A Helical Minibinder Against the Lipoprotein NlpE

The starting design was a 74-residue helical minibinder that sat with its first two helices against the strands and loops of its target, the putative lipoprotein NlpE from Alcanivoracaceae.

The target sequence: MSITLRTSLLLGSLLLTACAARPPAPAPEPPAPDQLAFTGVLHCPDCDGLRVLLLLDRDTYQYRTREERLGDTEAAPRLNTGLWQLVHGTDENPDAVVYQLDYDRPASTRNFLRLDDDHIKLLDENGREFWSPYNLILERTRS

The starting binder: SSNEDMEEYARTYKLHNAGDPARVRKFVRRAARYFAGDPEFQRDAEEFERRYLNSPDRAEAFAEFVERLRRRLR

Predicted starting complex, target first:
């Protein structure tokens, strides 16, 4: 009984220190000359929108995303990193270009169809276009 | 341009996927579609696929294939 009482007191102290204010997530760096940057507001089922910044590094082929839940003052922006690649051709269109995130992690793979130099469109989990009442477009940011 | 995009695709696939037979096969299929009017490339791709799995160095074999592909884009 005495051992469990001391353990409970230590846990209580740790919990009290865990109430410290969270630091804000760092702002993403501006794009370097060999980076592509895209931004837009995508659907968020339980918030007012998901503001996405996507950085694609064309030297290292690493990506970074910053995802901000609009209208959720309690949530810090989510930061993700990983590998990406350019894919030339889809089953539907041999001339299509896809920016594919997490090609090495199938459960989290995301595909963006390049519509033109300044616009990419979110694809479904199979890399196919789908209908949505919500925005699927990210726009390029050049500075 | 299509040639710039294909070159980037080939270059990055070499760096990240050269040891994965399923991914290499997918790349070769997409490249064969891009070069559909090039019988020399079709033969090169078929020869590469026959040798790849049994190559003593798969990454090097794929890198050599990618370099031949990239020369066609120049």
């Amino acid at each position: 009984m005495s051992i469990t009482l001391r353990t409970s007191l230590l846990l209580g102290s740790l919990l009290l220190t865990a109430c410290a204010a969270r630091p804000p997530a760092p702002a993403p760096e501006p794009p370097a000359p060999d980076q592509l940057a895209f931004t837009g507001v995508l659907h968020c089922p339980d918030c007012d929108g998901l503001r996405v910044l996507l950085l694609l590094d064309r030297d290292t082929y690493q990506y970074r995303t910053r995802e901000e839940r609009l209208g959720d003052t309690e949530a810090a922006p989510r930061l993700n990193t990983g590998l990406w690649q350019l894919v030339h051709g889809t089953d539907e269109n041999p001339d299509a270009v896809v920016y594919q995130l997490d090609y090495d992690r199938p459960a989290s793979t995301r595909n963006f169809l390049r519509l033109d130099d300044d616009h990419i469109k979110l694809l479904d989990e199979n890399g196919r276009e789908f209908w949505s009442p919500y925005n699927l477009i990210l726009e390029r940011t050049r500075s | 341009s299509s040639n710039e995009d294909m070159e980037e695709y080939a270059r990055t696939y070499k760096l990240h996927n050269a040891g994965d037979p399923a991914r290499v096969r997918k790349f070769v299929r997409r490249a064969a579609r891009y070069f559909a009017g090039d019988p020399e490339f079709q033969r090169d791709a078929e020869e590469f696929e026959r040798r790849y799995l049994n190559s003593p160095d798969r990454a090097e074999a794929f890198a050599e294939f990618v370099e031949r592909l990239r020369r066609r884009l120049r």

All structures and outcomes here were computed, with a model judging each interface in place of any measurement.

The binder's first helix lay across the target's strands, near Tyr61, the stretch from Gln85 to His88, and Val97. Salt bridges joined binder Asp5 to target Arg114 and binder Glu8 to target Arg58. The second helix reached the target's loops at Gly89, Thr90, Pro94 and Tyr103. Each mutant was made from the best design so far, the baseline, and compared with it.

The first mutant combined R11G and H16P in the first helix. Arg11 had hydrogen-bonded to target Tyr61, while His16 had leaned on target Tyr103 and hydrogen-bonded to it. The mutant ranked far lower, and the model could not place it reliably. Glycine and proline both tend to destabilize helices, and neither could supply the old side-chain bonds, so either swap may have been responsible.

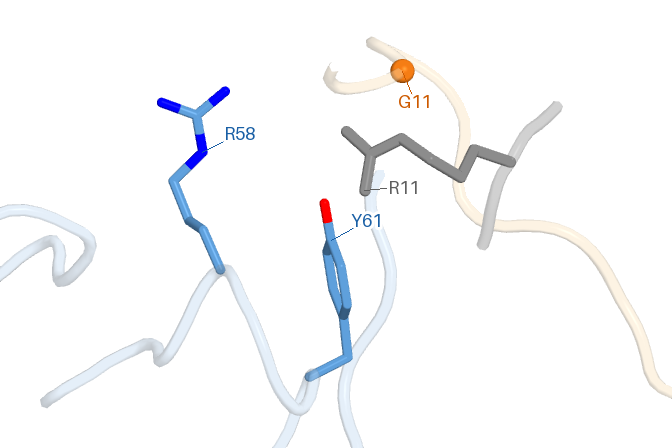
R11G laid onto the baseline's pose near Arg58 and Tyr61, with the old side chain in gray, the new one in orange and target residues in blue. In every panel, a dashed line is a polar contact in that particular model; the text counts only contacts that most of the models share.

M6F changed a methionine in the first helix that rested against target His88. Predicted affinity increased, and this became the baseline. Phe6 touched the same histidine, although binder Arg30 lost its contact with target Val87. A flat, rigid ring probably suited the histidine better than a flexible chain did.

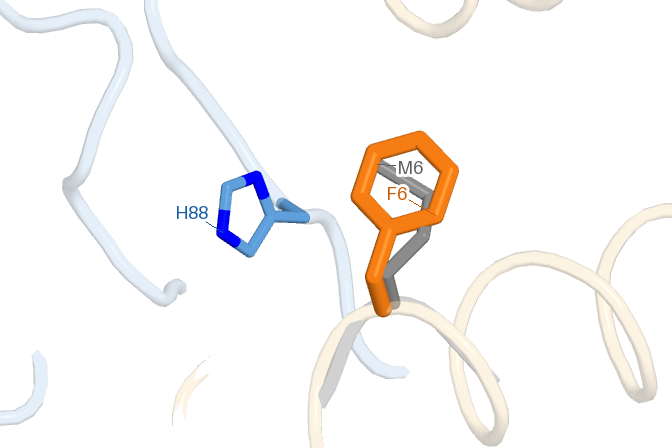
M6F beside target His88.

In the loop after the first helix, N17H replaced an asparagine that hydrogen-bonded to target Gln85. Computed binding went up, and the swap was kept. His17 preserved that bond and also reached target Tyr103, while binder Tyr13 eased away from Gln85. Histidine seemed able to do two jobs here, offering a polar nitrogen to the glutamine and a ring to the tyrosine.

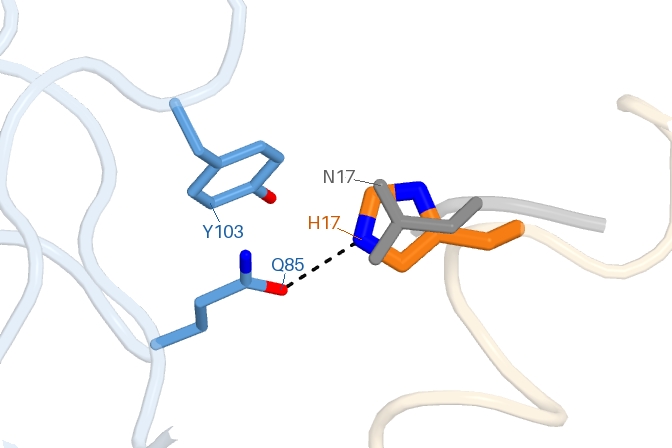
N17H with target Gln85 and Tyr103.

E8Y and L15K came together in the first helix. Besides its salt bridge to Arg58, Glu8 had hydrogen-bonded to target Tyr61 and touched both that ring and Leu86. Leu15 had no lasting contact with the target. The mutant ranked higher, and both swaps were carried forward. Tyr8 lay against Arg58, Tyr61 and Leu86 and hydrogen-bonded to the backbone of Arg58. Lys15 settled against Tyr61, and binder Asp5 gained a contact with Leu86. Broader packing may have outweighed the lost salt bridge, but the credit could not be divided between the swaps.

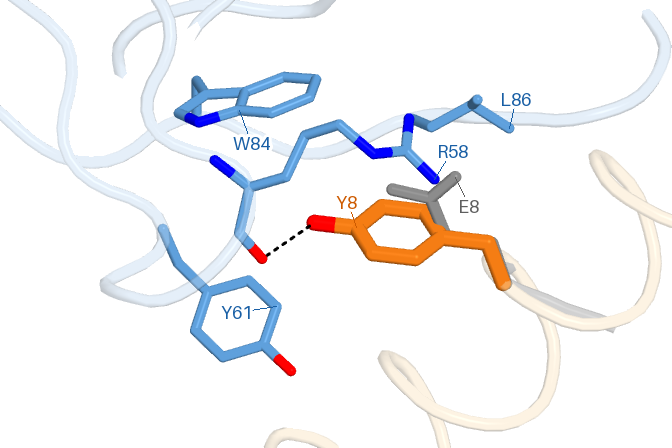
E8Y among target Arg58, Tyr61, Trp84 and Leu86.

Y13A trimmed a first-helix tyrosine that by now only grazed target Gln85. Predicted affinity decreased. Ala13 made no regular contact, binder Arg23 came against target Tyr103, and binder Arg11 ended up near target Arg58, a charge of the same sign. That repulsion may have contributed, or the tyrosine may have been holding its neighbors in position.

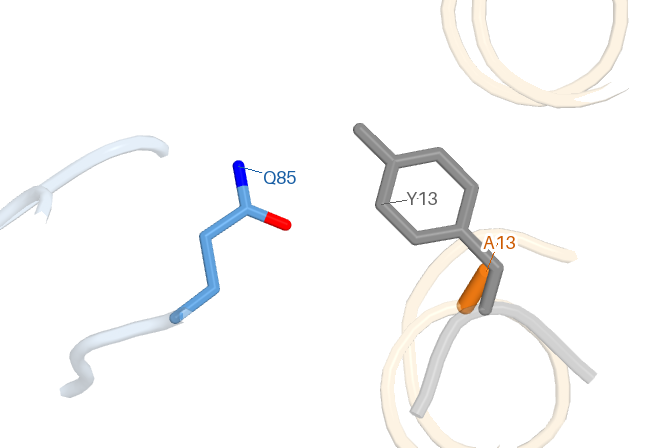
Y13A near target Gln85.

H16F changed a histidine near the end of the first helix, which in the current baseline rested on target Tyr61. Computed binding went up, so Phe16 joined the baseline. It kept the Tyr61 contact, while binder Thr12 lost its own. With no new partner gained, the likeliest explanation was that a wholly nonpolar ring fitted better against the tyrosine.

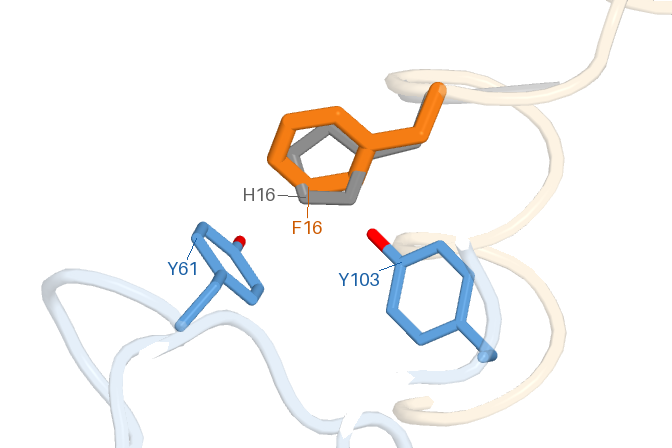
H16F with target Tyr61 and Tyr103.

F16M then exchanged that ring on Tyr61 for a flexible nonpolar chain. The mutant ranked much lower, with no dependable placement on the target. Hydrophobicity alone was apparently insufficient, and the flat shape of the ring may have mattered.

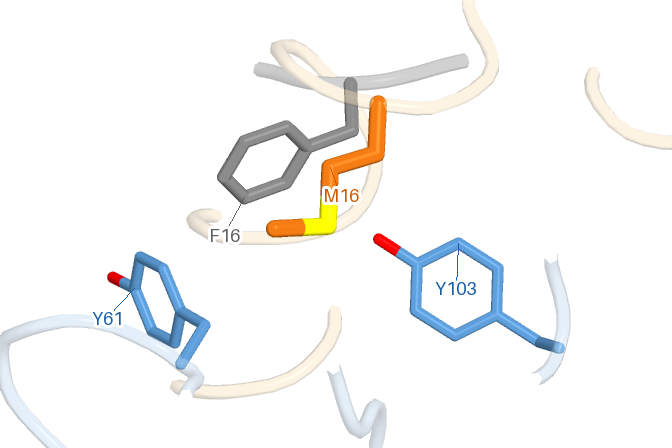
F16M with target Tyr61 and Tyr103.

K15E and F16H altered two neighbors that both touched target Tyr61. Predicted affinity decreased. Glu15 hydrogen-bonded to Tyr61, and His16 still leaned on it. Histidine had already ranked below phenylalanine at this position, so its return could have explained the drop, leaving the effect of the charge reversal unknown.

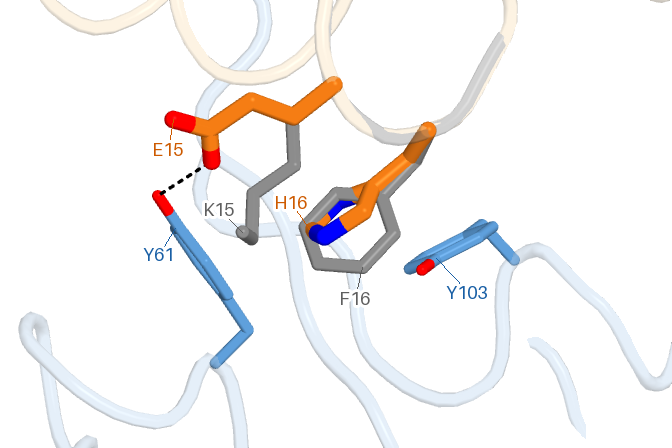
F16H and K15E with target Tyr61 and Tyr103.

Y8H and Y9F changed the adjacent tyrosines of the first helix. In this baseline Tyr8 bonded to the backbone of target Arg58 and touched Arg58, Tyr61, Trp84 and Leu86, while Tyr9 lay along target Leu86, Val87 and His88. Computed binding fell sharply, and the model found no convincing arrangement for the complex. The shorter ring at position 8 or the missing hydroxyl at position 9 could have been the cause, as could both.

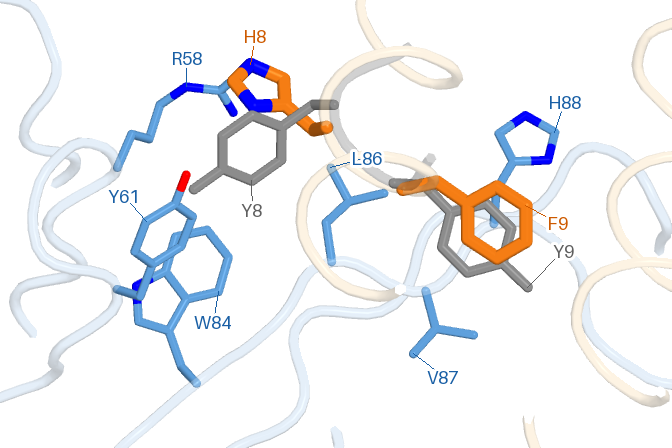
Y8H and Y9F laid onto the baseline's pose, with target Arg58, Tyr61, Trp84, Leu86, Val87 and His88.

Y8N put a small amide in place of Tyr8, the ring nestled among those target residues from Arg58 to Leu86. This mutant ranked far lower, and its position on the target was uncertain. Asparagine was probably too short to reach the Arg58 backbone or cover the surrounding side chains, and it is also a poor helix former.

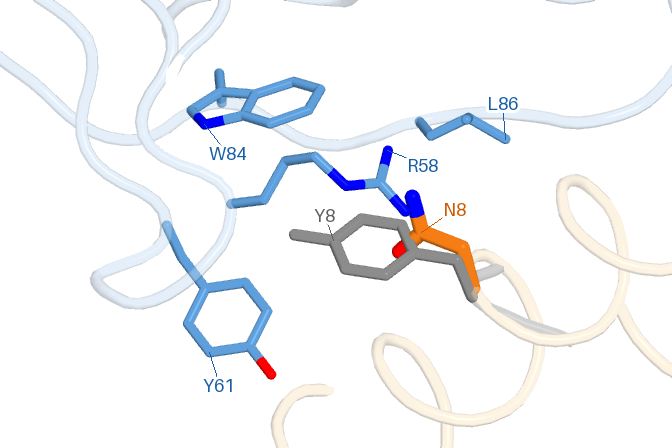
Y8N laid onto the baseline's pose, with target Arg58, Tyr61, Trp84 and Leu86.

Y8E returned the same well-connected position to its original glutamate, alongside V24A, which shortened a second-helix valine with no regular target contact. Predicted affinity decreased greatly. Glu8 recovered the salt bridge to Arg58 and the hydrogen bond to Tyr61, and touched Tyr61 and Leu86 but not Trp84. Binder Thr12 regained Tyr61, whereas binder Asp5, Lys15 and Arg30 lost contacts with Leu86, Tyr61 and Thr90, respectively. This fitted the idea that the ring was worth more than the salt bridge, though Ala24, still clear of the target, might have loosened the binder's own fold.

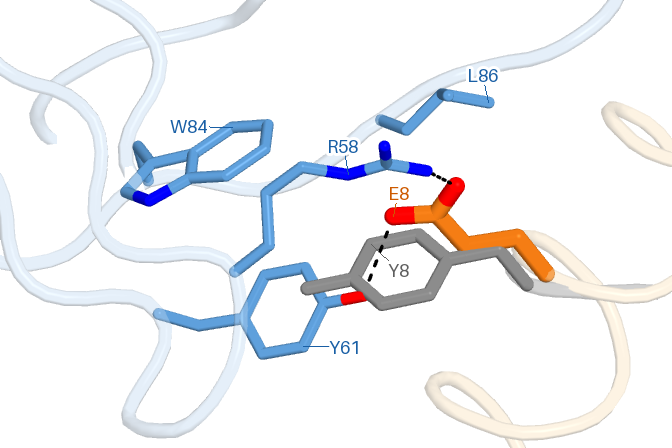
Y8E with target Arg58, Tyr61, Trp84 and Leu86.

On the second helix, Y34K replaced a tyrosine that rested against target His88. Computed binding went down steeply. Lys34 found no stable partner, and the binder took up a different pose. The tyrosine, together with binder Phe6 and Tyr9, had surrounded His88 with rings, an arrangement that may have helped fix the binder's orientation.

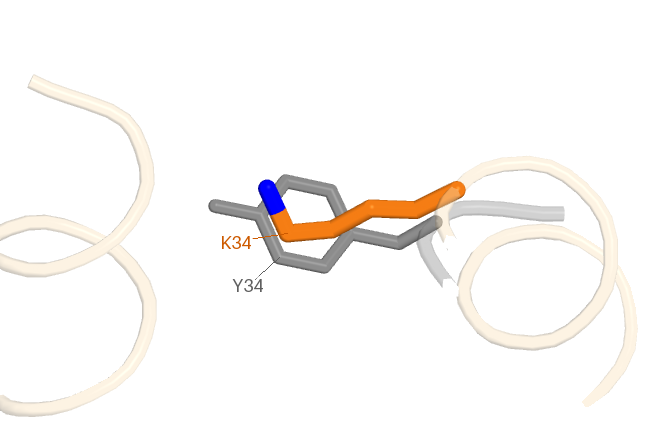
Y34K with the old binder laid onto the new pose, where no target residue is close enough to be drawn.

R33F changed the neighboring arginine, which only brushed target Thr90, Asp91 and Pro94. The mutant ranked far lower. Phe33 lay against Pro94, but the first helix's contacts shifted too. Binder Tyr8 traded its bond to the Arg58 backbone for bonds to Trp84 and lost Leu86, binder Arg11 took over that backbone bond, and binder Asp5 lost Val97. The new ring may have nudged the whole binder, or a positive charge near Asp91 may have mattered more than the light contact suggested.

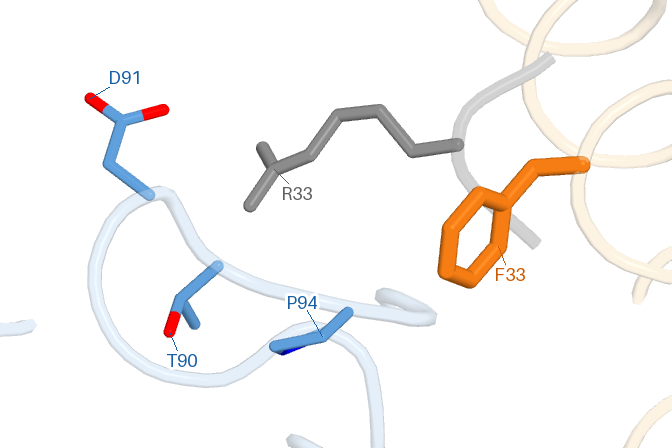
R33F with target Thr90, Asp91 and Pro94.

F16Y added a hydroxyl to the ring that sat on target Tyr61. Predicted affinity decreased. Tyr16 held that contact, and binder Thr12 touched Tyr61 again, so the contacts gave no clear reason. Perhaps the hydroxyl, which found no hydrogen-bond partner on the target, was costly to bring into the interface.

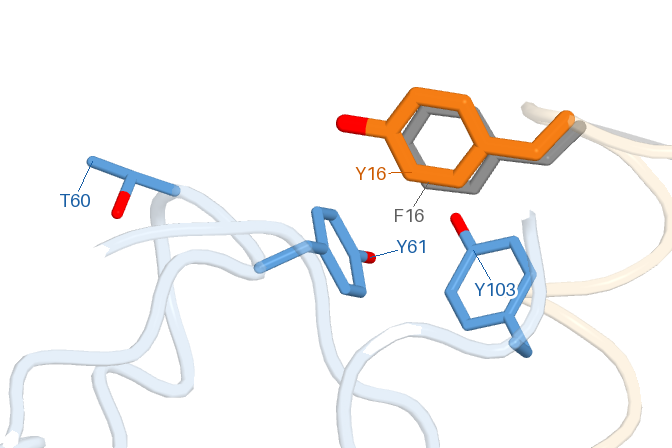
F16Y with target Thr60, Tyr61 and Tyr103.

R30M removed the charge from a second-helix residue. In this baseline Arg30 lay over target Gly89 and Thr90, hydrogen-bonded to the Gly89 backbone and formed a salt bridge with Asp91. Computed binding went down by a wide margin. Met30 merely skimmed target His88. Methionine has much of arginine's length but lacks its charged, hydrogen-donating tip, which was probably what held this loop.

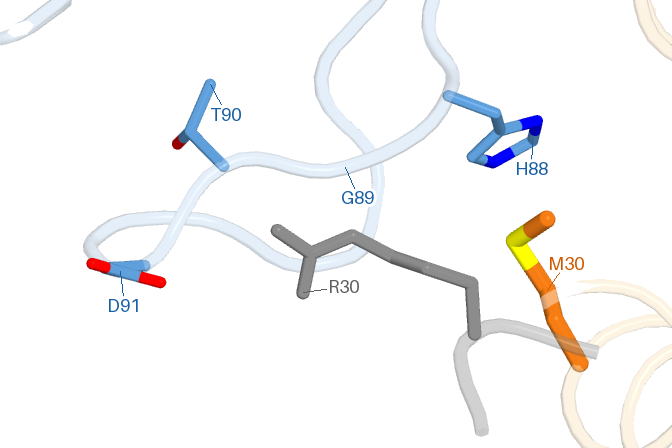
R30M with target His88, Gly89, Thr90 and Asp91.

With F16W, the ring against target Tyr61 became a double ring. The mutant ranked lower. Trp16 still touched Tyr61 but gained no other partner. Its extra bulk or its polar nitrogen may have suited the site less well than plain phenylalanine.

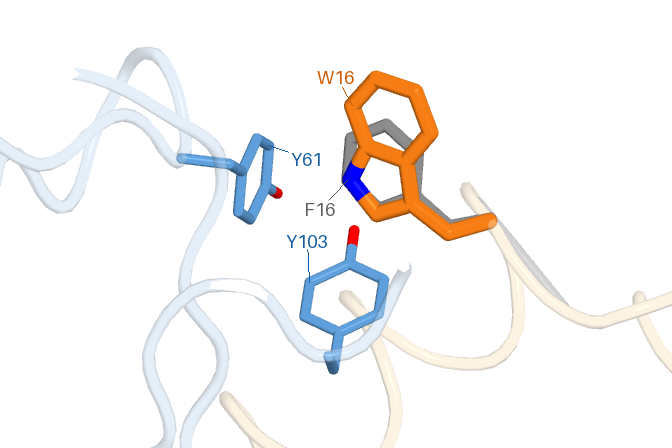
F16W with target Tyr61 and Tyr103.

Y34E placed an acid where Tyr34 met target His88. Predicted affinity dropped heavily, and the model could not settle on a binding position. Since both a positive and a negative side chain had fared badly here, loss of the ring was a likelier cause than the sign of the charge.

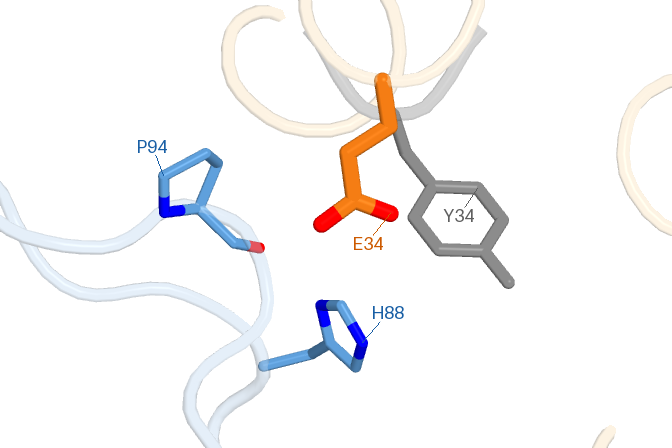
Y34E laid onto the baseline's pose, with target His88 and Pro94.

Y9W enlarged the tyrosine lying along target Leu86, Val87 and His88. Computed binding went far down, and no trustworthy complex emerged. Tryptophan may have been too wide for this spot. It also lacked the hydroxyl, as did the phenylalanine tried earlier in a double mutant, so size was not the only possible explanation.

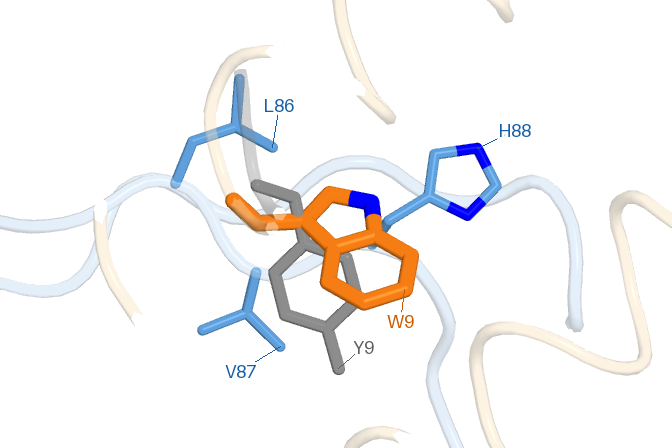
Y9W laid onto the baseline's pose, with target Leu86, Val87 and His88.

The best design overall carried M6F, E8Y, L15K, H16F and N17H. It ranked far higher than the start, and its interface was predicted with confidence.

Its sequence: SSNEDFEYYARTYKKFHAGDPARVRKFVRRAARYFAGDPEFQRDAEEFERRYLNSPDRAEAFAEFVERLRRRLR

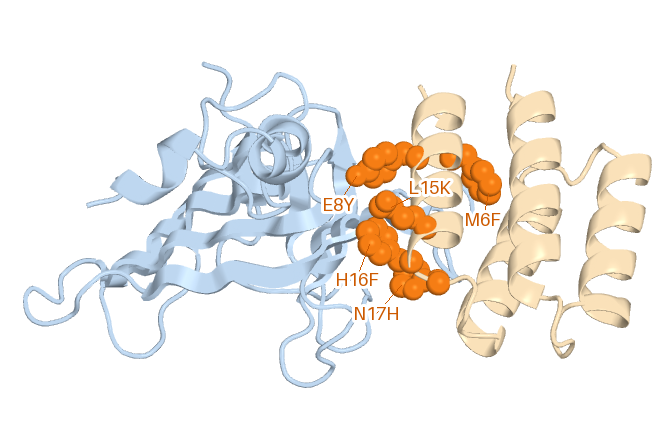
The final complex, with the target in pale blue, the binder in pale orange and the side chains that differ from the start as orange spheres.

Taken together, the predictions favored well-fitted aromatic rings over the target's strands. Binder Tyr8 covered Arg58, Tyr61, Trp84 and Leu86 while bonding to the Arg58 backbone, and binder Tyr9 followed Leu86 to His88. Phe6 and Tyr34 supplied further rings around target His88. Against target Tyr61, position 16 did best with phenylalanine, ahead of histidine, tyrosine, tryptophan and especially methionine.

Around those rings, the predictions favored polar side chains with specific partners: histidine at binder position 17 for target Gln85 and Tyr103, and arginine at position 30 for the loop from Gly89 to Asp91. The binder also retained Asp5 paired with target Arg114, Arg23 bonded to the Tyr103 backbone and Lys15 against Tyr61, although none was tested alone. The computed results argued against a short polar residue at position 8, tryptophan at 9, either charge at 34 and, more tentatively, helix breakers in the first helix. They also favored keeping Tyr13 and Arg33, whose light contacts understated the predicted cost of replacing them.